The target is a DUF1902 domain-containing protein from Taylorella.

Target sequence: MLGYRIGLPFWKSFAKLGIPLSLRIIIKHDEEANVYYATSPDLKSLIVESDTIENLLKEIELVIEDLLEVFIAKAHTIANPKIMFPSKSISI

Starting nanobody binder: QLQLVESGGGLVQAGGSMRLSCAASGTFSIAIMGWHRQAPGKQRELVAKIADGNPKYDDSVKGRFTISRDNTKNTVYLQMNSLKVEDTAVYYCAALDVEERVGLYWGQGTQVTVSS

Backbone model:
Amino acid sequence: MLGYRIGLPFWKSFAKLGIPLSLRIIIKHDEEANVYYATSPDLKSLIVESDTIENLLKEIELVIEDLLEVFIAKAHTIANPKIMFPSKSISI
Amino acid sequence: QLQLVESGGGLVQAGGSMRLSCAASGTFSIAIMGWHRQAPGKQRELVAKIADGNPKYDDSVKGRFTISRDNTKNTVYLQMNSLKVEDTAVYYCAALDVEERVGLYWGQGTQVTVSS
């Protein structure tokens, strides 16, 4: 799904005009705590954790909806997450 | 670290009223606070949230529930009137931090049981 990436120049202004947004989401697994967590290179300090990937995606949608409401006030747009998984090195 | 503590849950008869409170502790900029609920066998769902003094409600609770926030105490309230058996659920407080650690934070949940 296309969208103007959050963090690029004028992204807030484009959002106020109703232009769809996007952001990159990196999902990782913390083996020690046995939780999944998500971060975003486009939103510094974004951290979401959950016990399953399914619940994690639901929480990401909630966070995005709330953030647009805060940043844009009466936002007329959405932000589409672009889900990414990091590559793993081969281990012994 | 942002911590959310719910209080005020319990048992109430149908048609009755109950008030939930959720206090946020820590040094964060909290932009949105709200309430979600999870009934047995169902997914967690939004009940109400409040941003900049503008509340939003799920249709199932409009006219019966009122959300409010005391920004000086970082506390959100949910006044629940005309309670129905269908309102029985675990109610979770949620808060959105938007400055130092952007994310959605959850309380531990408080049980609300509405008996007929």

Nothing here is measured in a lab: the structures and the effects of the mutations are all computed predictions.

## Trial 1: L96F

Binder L96, in CDR3, rests against D66 and L67 on a target helix. What does L96F do?

Prediction: The mutation is computed to be favorable and joins the incumbent. F96 keeps both contacts and adds target V63 and V70, although binder V102 loses target L67. The larger ring probably covers more of the helix's hydrophobic face.

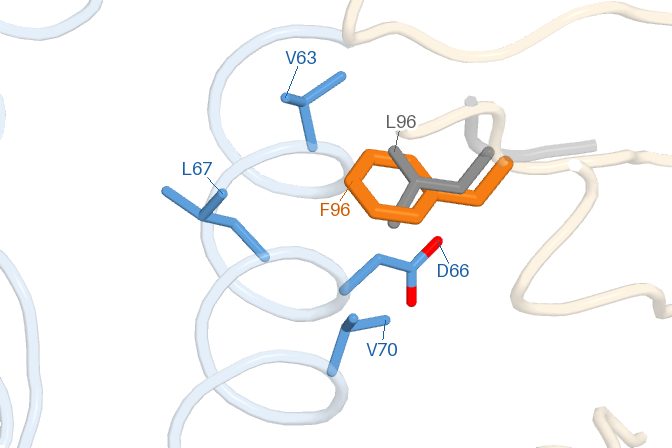
L96F beside target V63, D66, L67 and V70, with the old side chain gray, the new one orange and target residues blue. These views use one predicted model apiece and draw its polar contacts as dashes; a bond that most other predictions lack is treated as absent in the text.

## Trial 2: K49R and G103V

In CDR2, K49 forms salt bridges with target D66 and E69, while CDR3's G103 grazes target I47 and V63. How do K49R and G103V fare together?

Prediction: The pair is predicted to be severely damaging, and the incumbent stays. No reliable bound structure emerges. Arginine may fit the acidic pair poorly, or valine may crowd the loop, but the effects cannot be separated.

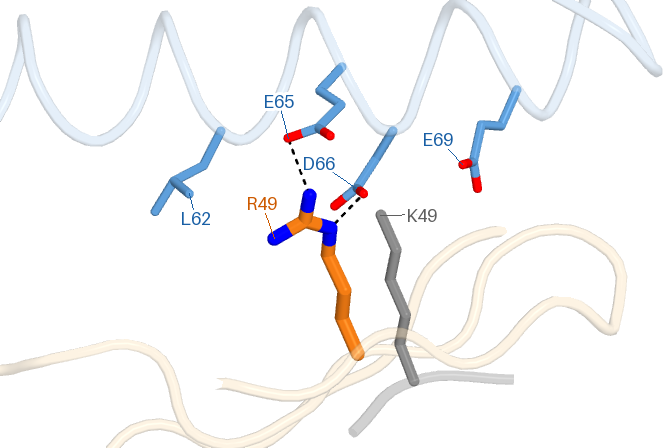
K49R with target L62, E65, D66 and E69.

## Trial 3: V102G

Binder V102 makes backbone-to-backbone hydrogen bonds with target loop residues S45 and I47, and lies against S45 and L46. What follows from V102G?

Prediction: Glycine is computed to be highly unfavorable and is dropped. The binder's placement becomes uncertain. Removing the side chain likely costs packing and loosens the backbone that pairs with the target.

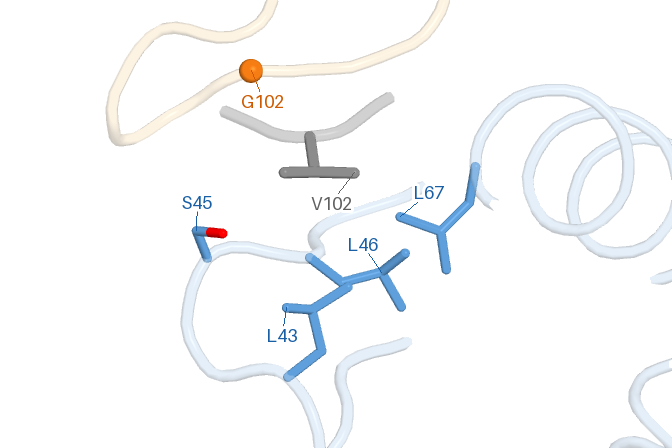
V102G laid onto the incumbent's pose, near target L43, S45, L46 and L67.

## Trial 4: R101D

R101 in CDR3 leans on target I47 and hydrogen-bonds to its backbone. What happens when R101D reverses the charge?

Prediction: The incumbent holds, as R101D is predicted to be very damaging. With no dependable pose, the reason is tentative: aspartate is shorter, and its side chain cannot donate that hydrogen bond.

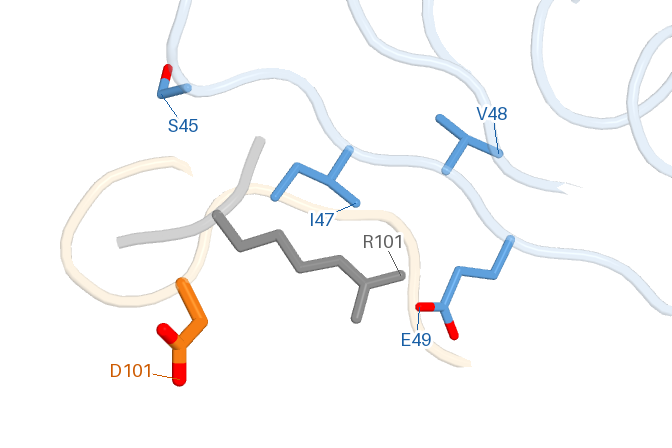
R101D laid onto the incumbent's pose, near target S45, I47, V48 and E49.

## Trial 5: I32N and R101W

I32 in CDR1 touches target D66, E69 and V70, and binder R101 engages target I47. What is the effect of I32N with R101W?

Prediction: This combination is computed to be strongly unfavorable and is set aside. Its contacts cannot be assigned with confidence. A polar residue beside target V70, a bulky ring replacing arginine, or both could be responsible.

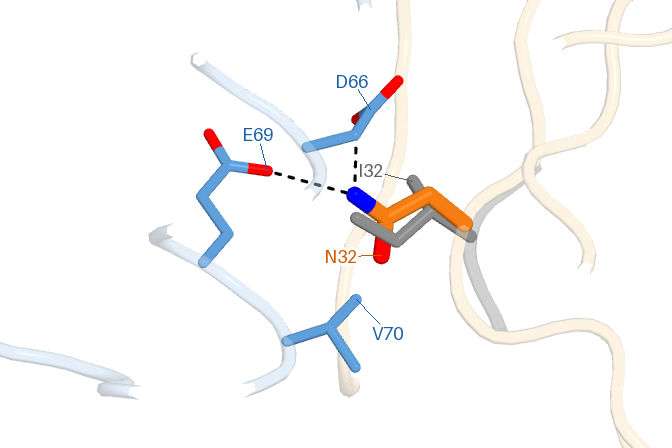
I32N with target D66, E69 and V70.

## Trial 6: V102I and L104Y

Binder V102 sits against target S45 and L46, and binder L104 against target E59, L62 and V63. How does CDR3 respond to V102I and L104Y?

Prediction: Together they are predicted to be advantageous, giving a new incumbent. I102 retains the backbone bonds and also reaches target L43 and L67. Y104 contacts target L62 and hydrogen-bonds to D66, while binder I32 loses target E69. Fuller packing or the added bond may explain the gain.

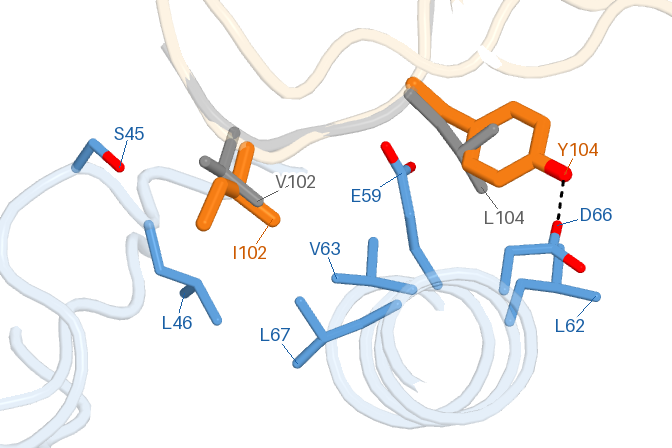
V102I and L104Y with target S45, L46, E59, L62, V63, D66 and L67.

## Trial 7: R101L and Y104R

Binder R101 bonds to target I47, while binder Y104 meets target L62 and D66. What if R101L and Y104R relocate the positive charge?

Prediction: The move is computed to be unfavorable and is not kept. R104 forms salt bridges with target E59 and D66, but L101 only brushes target S45 and I47. Framework residues H36 and W106 also lose target L62. The new charge pairs apparently do not repay the lost contacts.

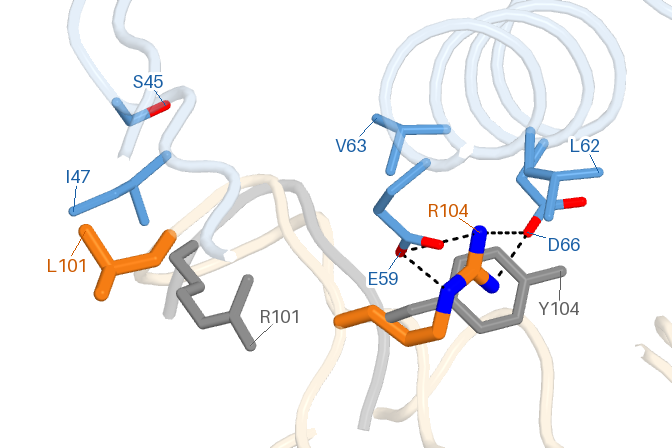
Y104R and R101L with target S45, I47, E59, L62, V63 and D66.

## Trial 8: Y104W

Binder Y104 lies across target L62 and D66, hydrogen-bonding to the latter. How does Y104W compare?

Prediction: Tryptophan is predicted to be severely damaging, so tyrosine remains. No trustworthy complex results, perhaps because the double ring is too broad for this spot.

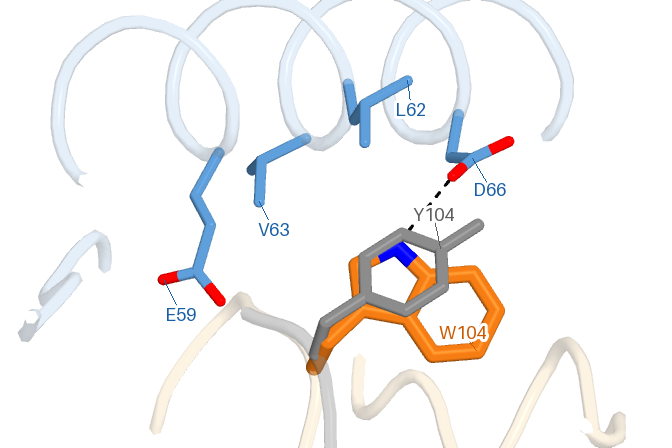
Y104W with target E59, L62, V63 and D66.

## Trial 9: F96M

Binder F96 spans target V63, D66, L67 and V70. What does F96M change?

Prediction: Methionine is computed to be unfavorable, and the incumbent stands. M96 touches only target D66 and L67, and binder V98 loses target V70. A flexible chain seems to cover this patch less fully than a ring.

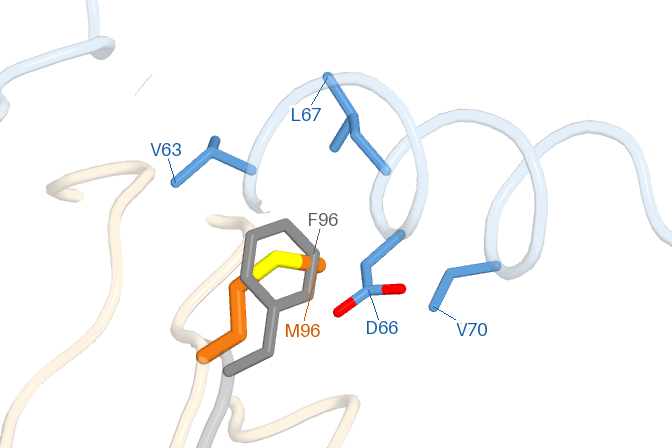
F96M with target V63, D66, L67 and V70.

## Trial 10: K56R and R101N

K56 in CDR2 has a salt bridge to target E69, and binder R101 holds target I47. What comes of K56R plus R101N?

Prediction: The two are predicted to be very damaging and are discarded. R56 preserves the salt bridge, whereas N101 loses target I47 and scarcely reaches S45. That points toward position 101, though neither mutation is isolated.

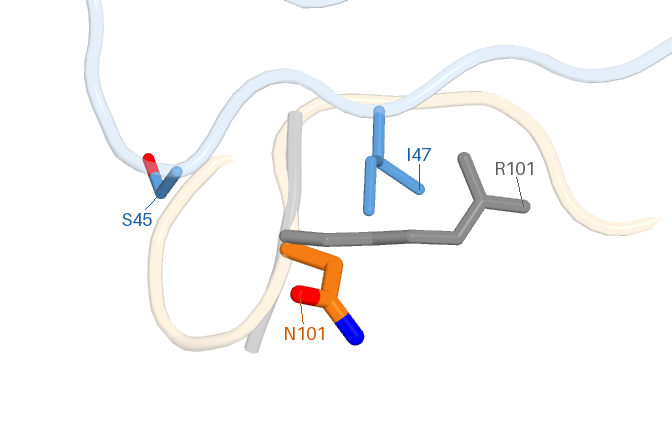
R101N with target S45 and I47.

## Trial 11: R101L

Binder R101 offers target I47 both packing and a hydrogen bond. What does R101L do alone?

Prediction: On its own it is computed to be unfavorable, so arginine stays. L101 still touches target I47 but lacks the hydrogen bond, suggesting that arginine's reach or charged tip contributes.

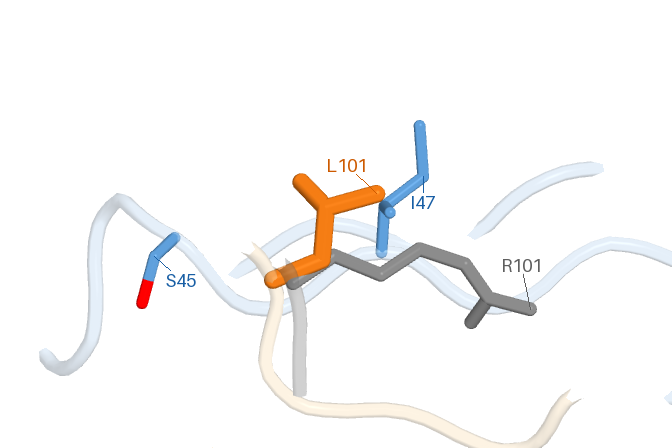
R101L with target S45 and I47.

## Trial 12: F96N

The ring of binder F96 covers target V63, D66, L67 and V70. How does the polar substitution F96N fare?

Prediction: F96N is predicted to be damaging and is left out. N96 hydrogen-bonds to target D66 but gives up the ring's packing, and binder H36 and W106 lose target L62. One polar bond is probably a poor exchange for hydrophobic burial.

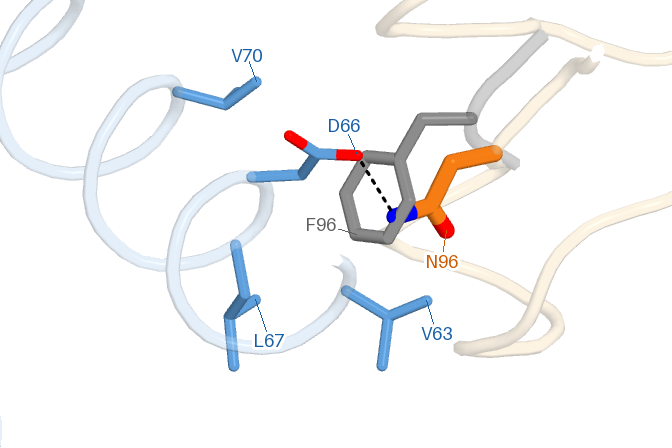
F96N with target V63, D66, L67 and V70.

## Trial 13: A51L

A51 in CDR2 makes only glancing contact with target E69. What happens with A51L?

Prediction: Leucine is predicted to be advantageous and enters the incumbent. L51 settles against target E69 and V70, plausibly filling space that alanine leaves open beside the helix.

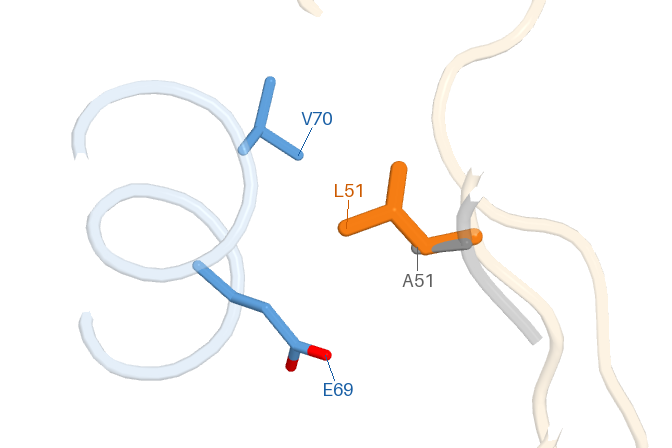
A51L with target E69 and V70.

## Trial 14: I32Y and R101N

Binder I32 now contacts target D66 and V70, while binder R101 still bonds to target I47. What do I32Y and R101N do together?

Prediction: They are computed to be highly unfavorable, leaving the incumbent unchanged. The bound arrangement is unresolved. Tyrosine may crowd the helix, but losing arginine could account for much of the drop.

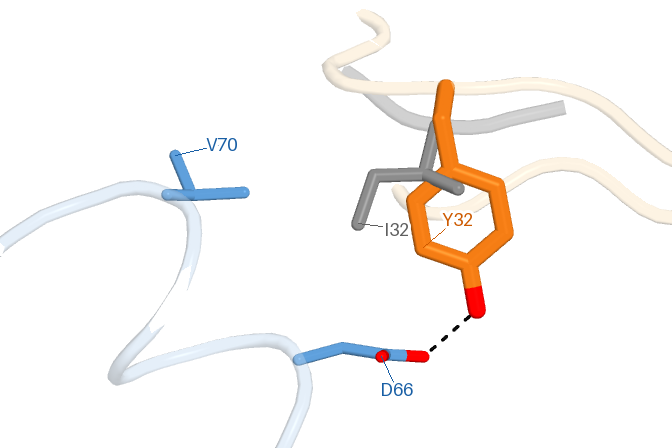
I32Y with target D66 and V70.

## Trial 15: D97V, E99G and Y104L

In CDR3, D97 and E99 have no consistent target contact, while Y104 meets target L62 and D66. What results from D97V, E99G and Y104L?

Prediction: The trio is computed to be favorable, and this variant becomes the incumbent. V97 still lacks a stable partner, G99 skims target S45, and L104 contacts target L62 and V63. Binder V98 loses target V70, and binder R101 loses its hydrogen bond to target I47. These contacts do not explain the gain, though shedding negative charge near an acidic helix might.

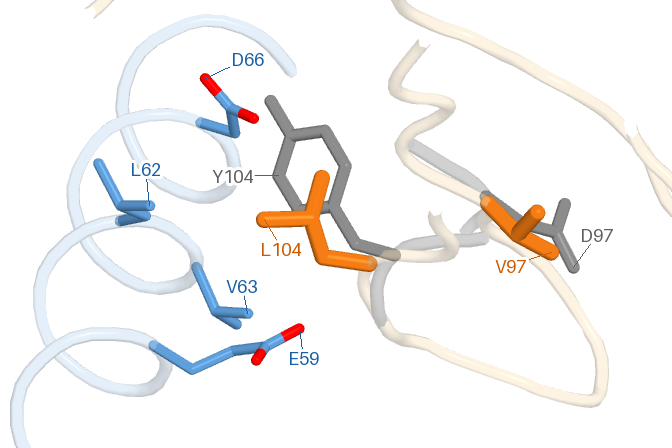
Y104L and D97V with target E59, L62, V63 and D66.

## Trial 16: R101N and I102V

Binder R101 rests on target I47. Its neighbor I102 touches target L43, S45 and L46 and pairs with the backbone of S45 and I47. How do R101N and I102V perform?

Prediction: This pair is predicted to be damaging and is not adopted. N101 merely grazes target S45, while V102 loses target L43 and the backbone bond to I47. The shorter side chains likely loosen the hold on this loop, in unknown shares.

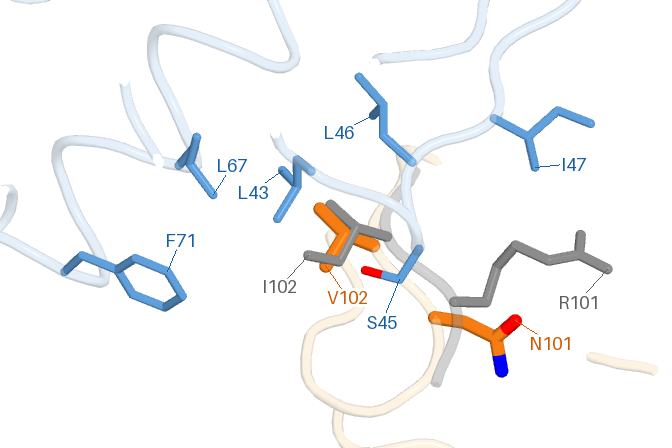
I102V and R101N with target L43, S45, L46, I47, L67 and F71.

## Trial 17: K56F

Binder K56 pairs its charge with target E69. What is the effect of K56F?

Prediction: The mutation is predicted to be tolerated, with essentially no change, so the incumbent is retained. F56 makes no lasting target contact. The salt bridge appears dispensable, perhaps because binder K49 also pairs with target E69.

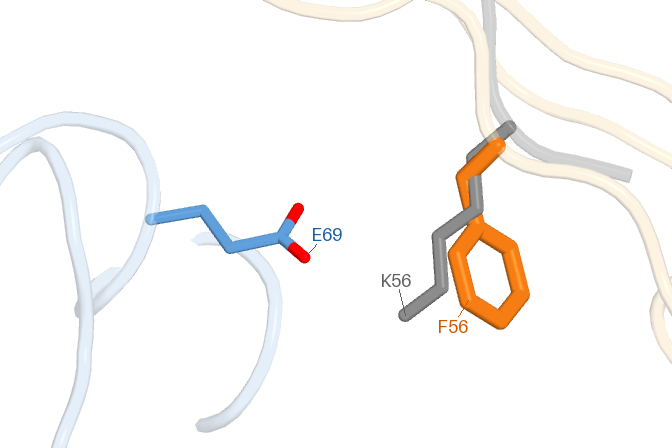
K56F with target E69.

## The best design

The incumbent from trial 15 ranks highest, far above the start, and its interface is predicted with moderate confidence. It carries A51L, L96F, D97V, E99G and V102I, with position 104 back at leucine.

Final sequence: QLQLVESGGGLVQAGGSMRLSCAASGTFSIAIMGWHRQAPGKQRELVAKILDGNPKYDDSVKGRFTISRDNTKNTVYLQMNSLKVEDTAVYYCAAFVVGERIGLYWGQGTQVTVSS

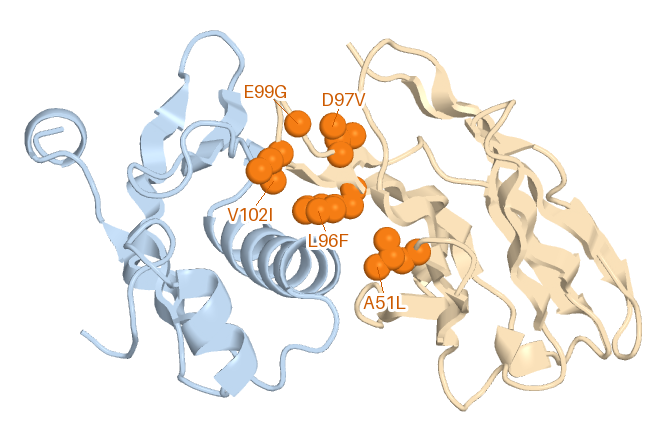
The final complex, with the target pale blue, the binder pale orange and side chains that differ from the start as orange spheres.

## What this target wants

The predictions favor hydrophobic coverage of the target's helical face at L62, V63, L67 and V70. On the binder, that means phenylalanine at 96 over leucine, methionine or asparagine, and leucine at 51 over alanine. Binder I32, H36 and W106 add packing, and either leucine or tyrosine can serve at 104. Binder K49 meets the acidic target residues D66 and E69, while the charge at binder position 56 seems optional.

Along the target loop from L43 to I47, the favored designs have arginine at binder position 101 and a branched hydrophobic residue at 102, whose backbone pairs with the target's.

The predictions argue against glycine at 102, aspartate or leucine at 101, and tryptophan at 104. I32N, I32Y, K49R, R101N, R101W, G103V and Y104R also warrant caution, although they appear only in unfavorable combinations and are never tested alone.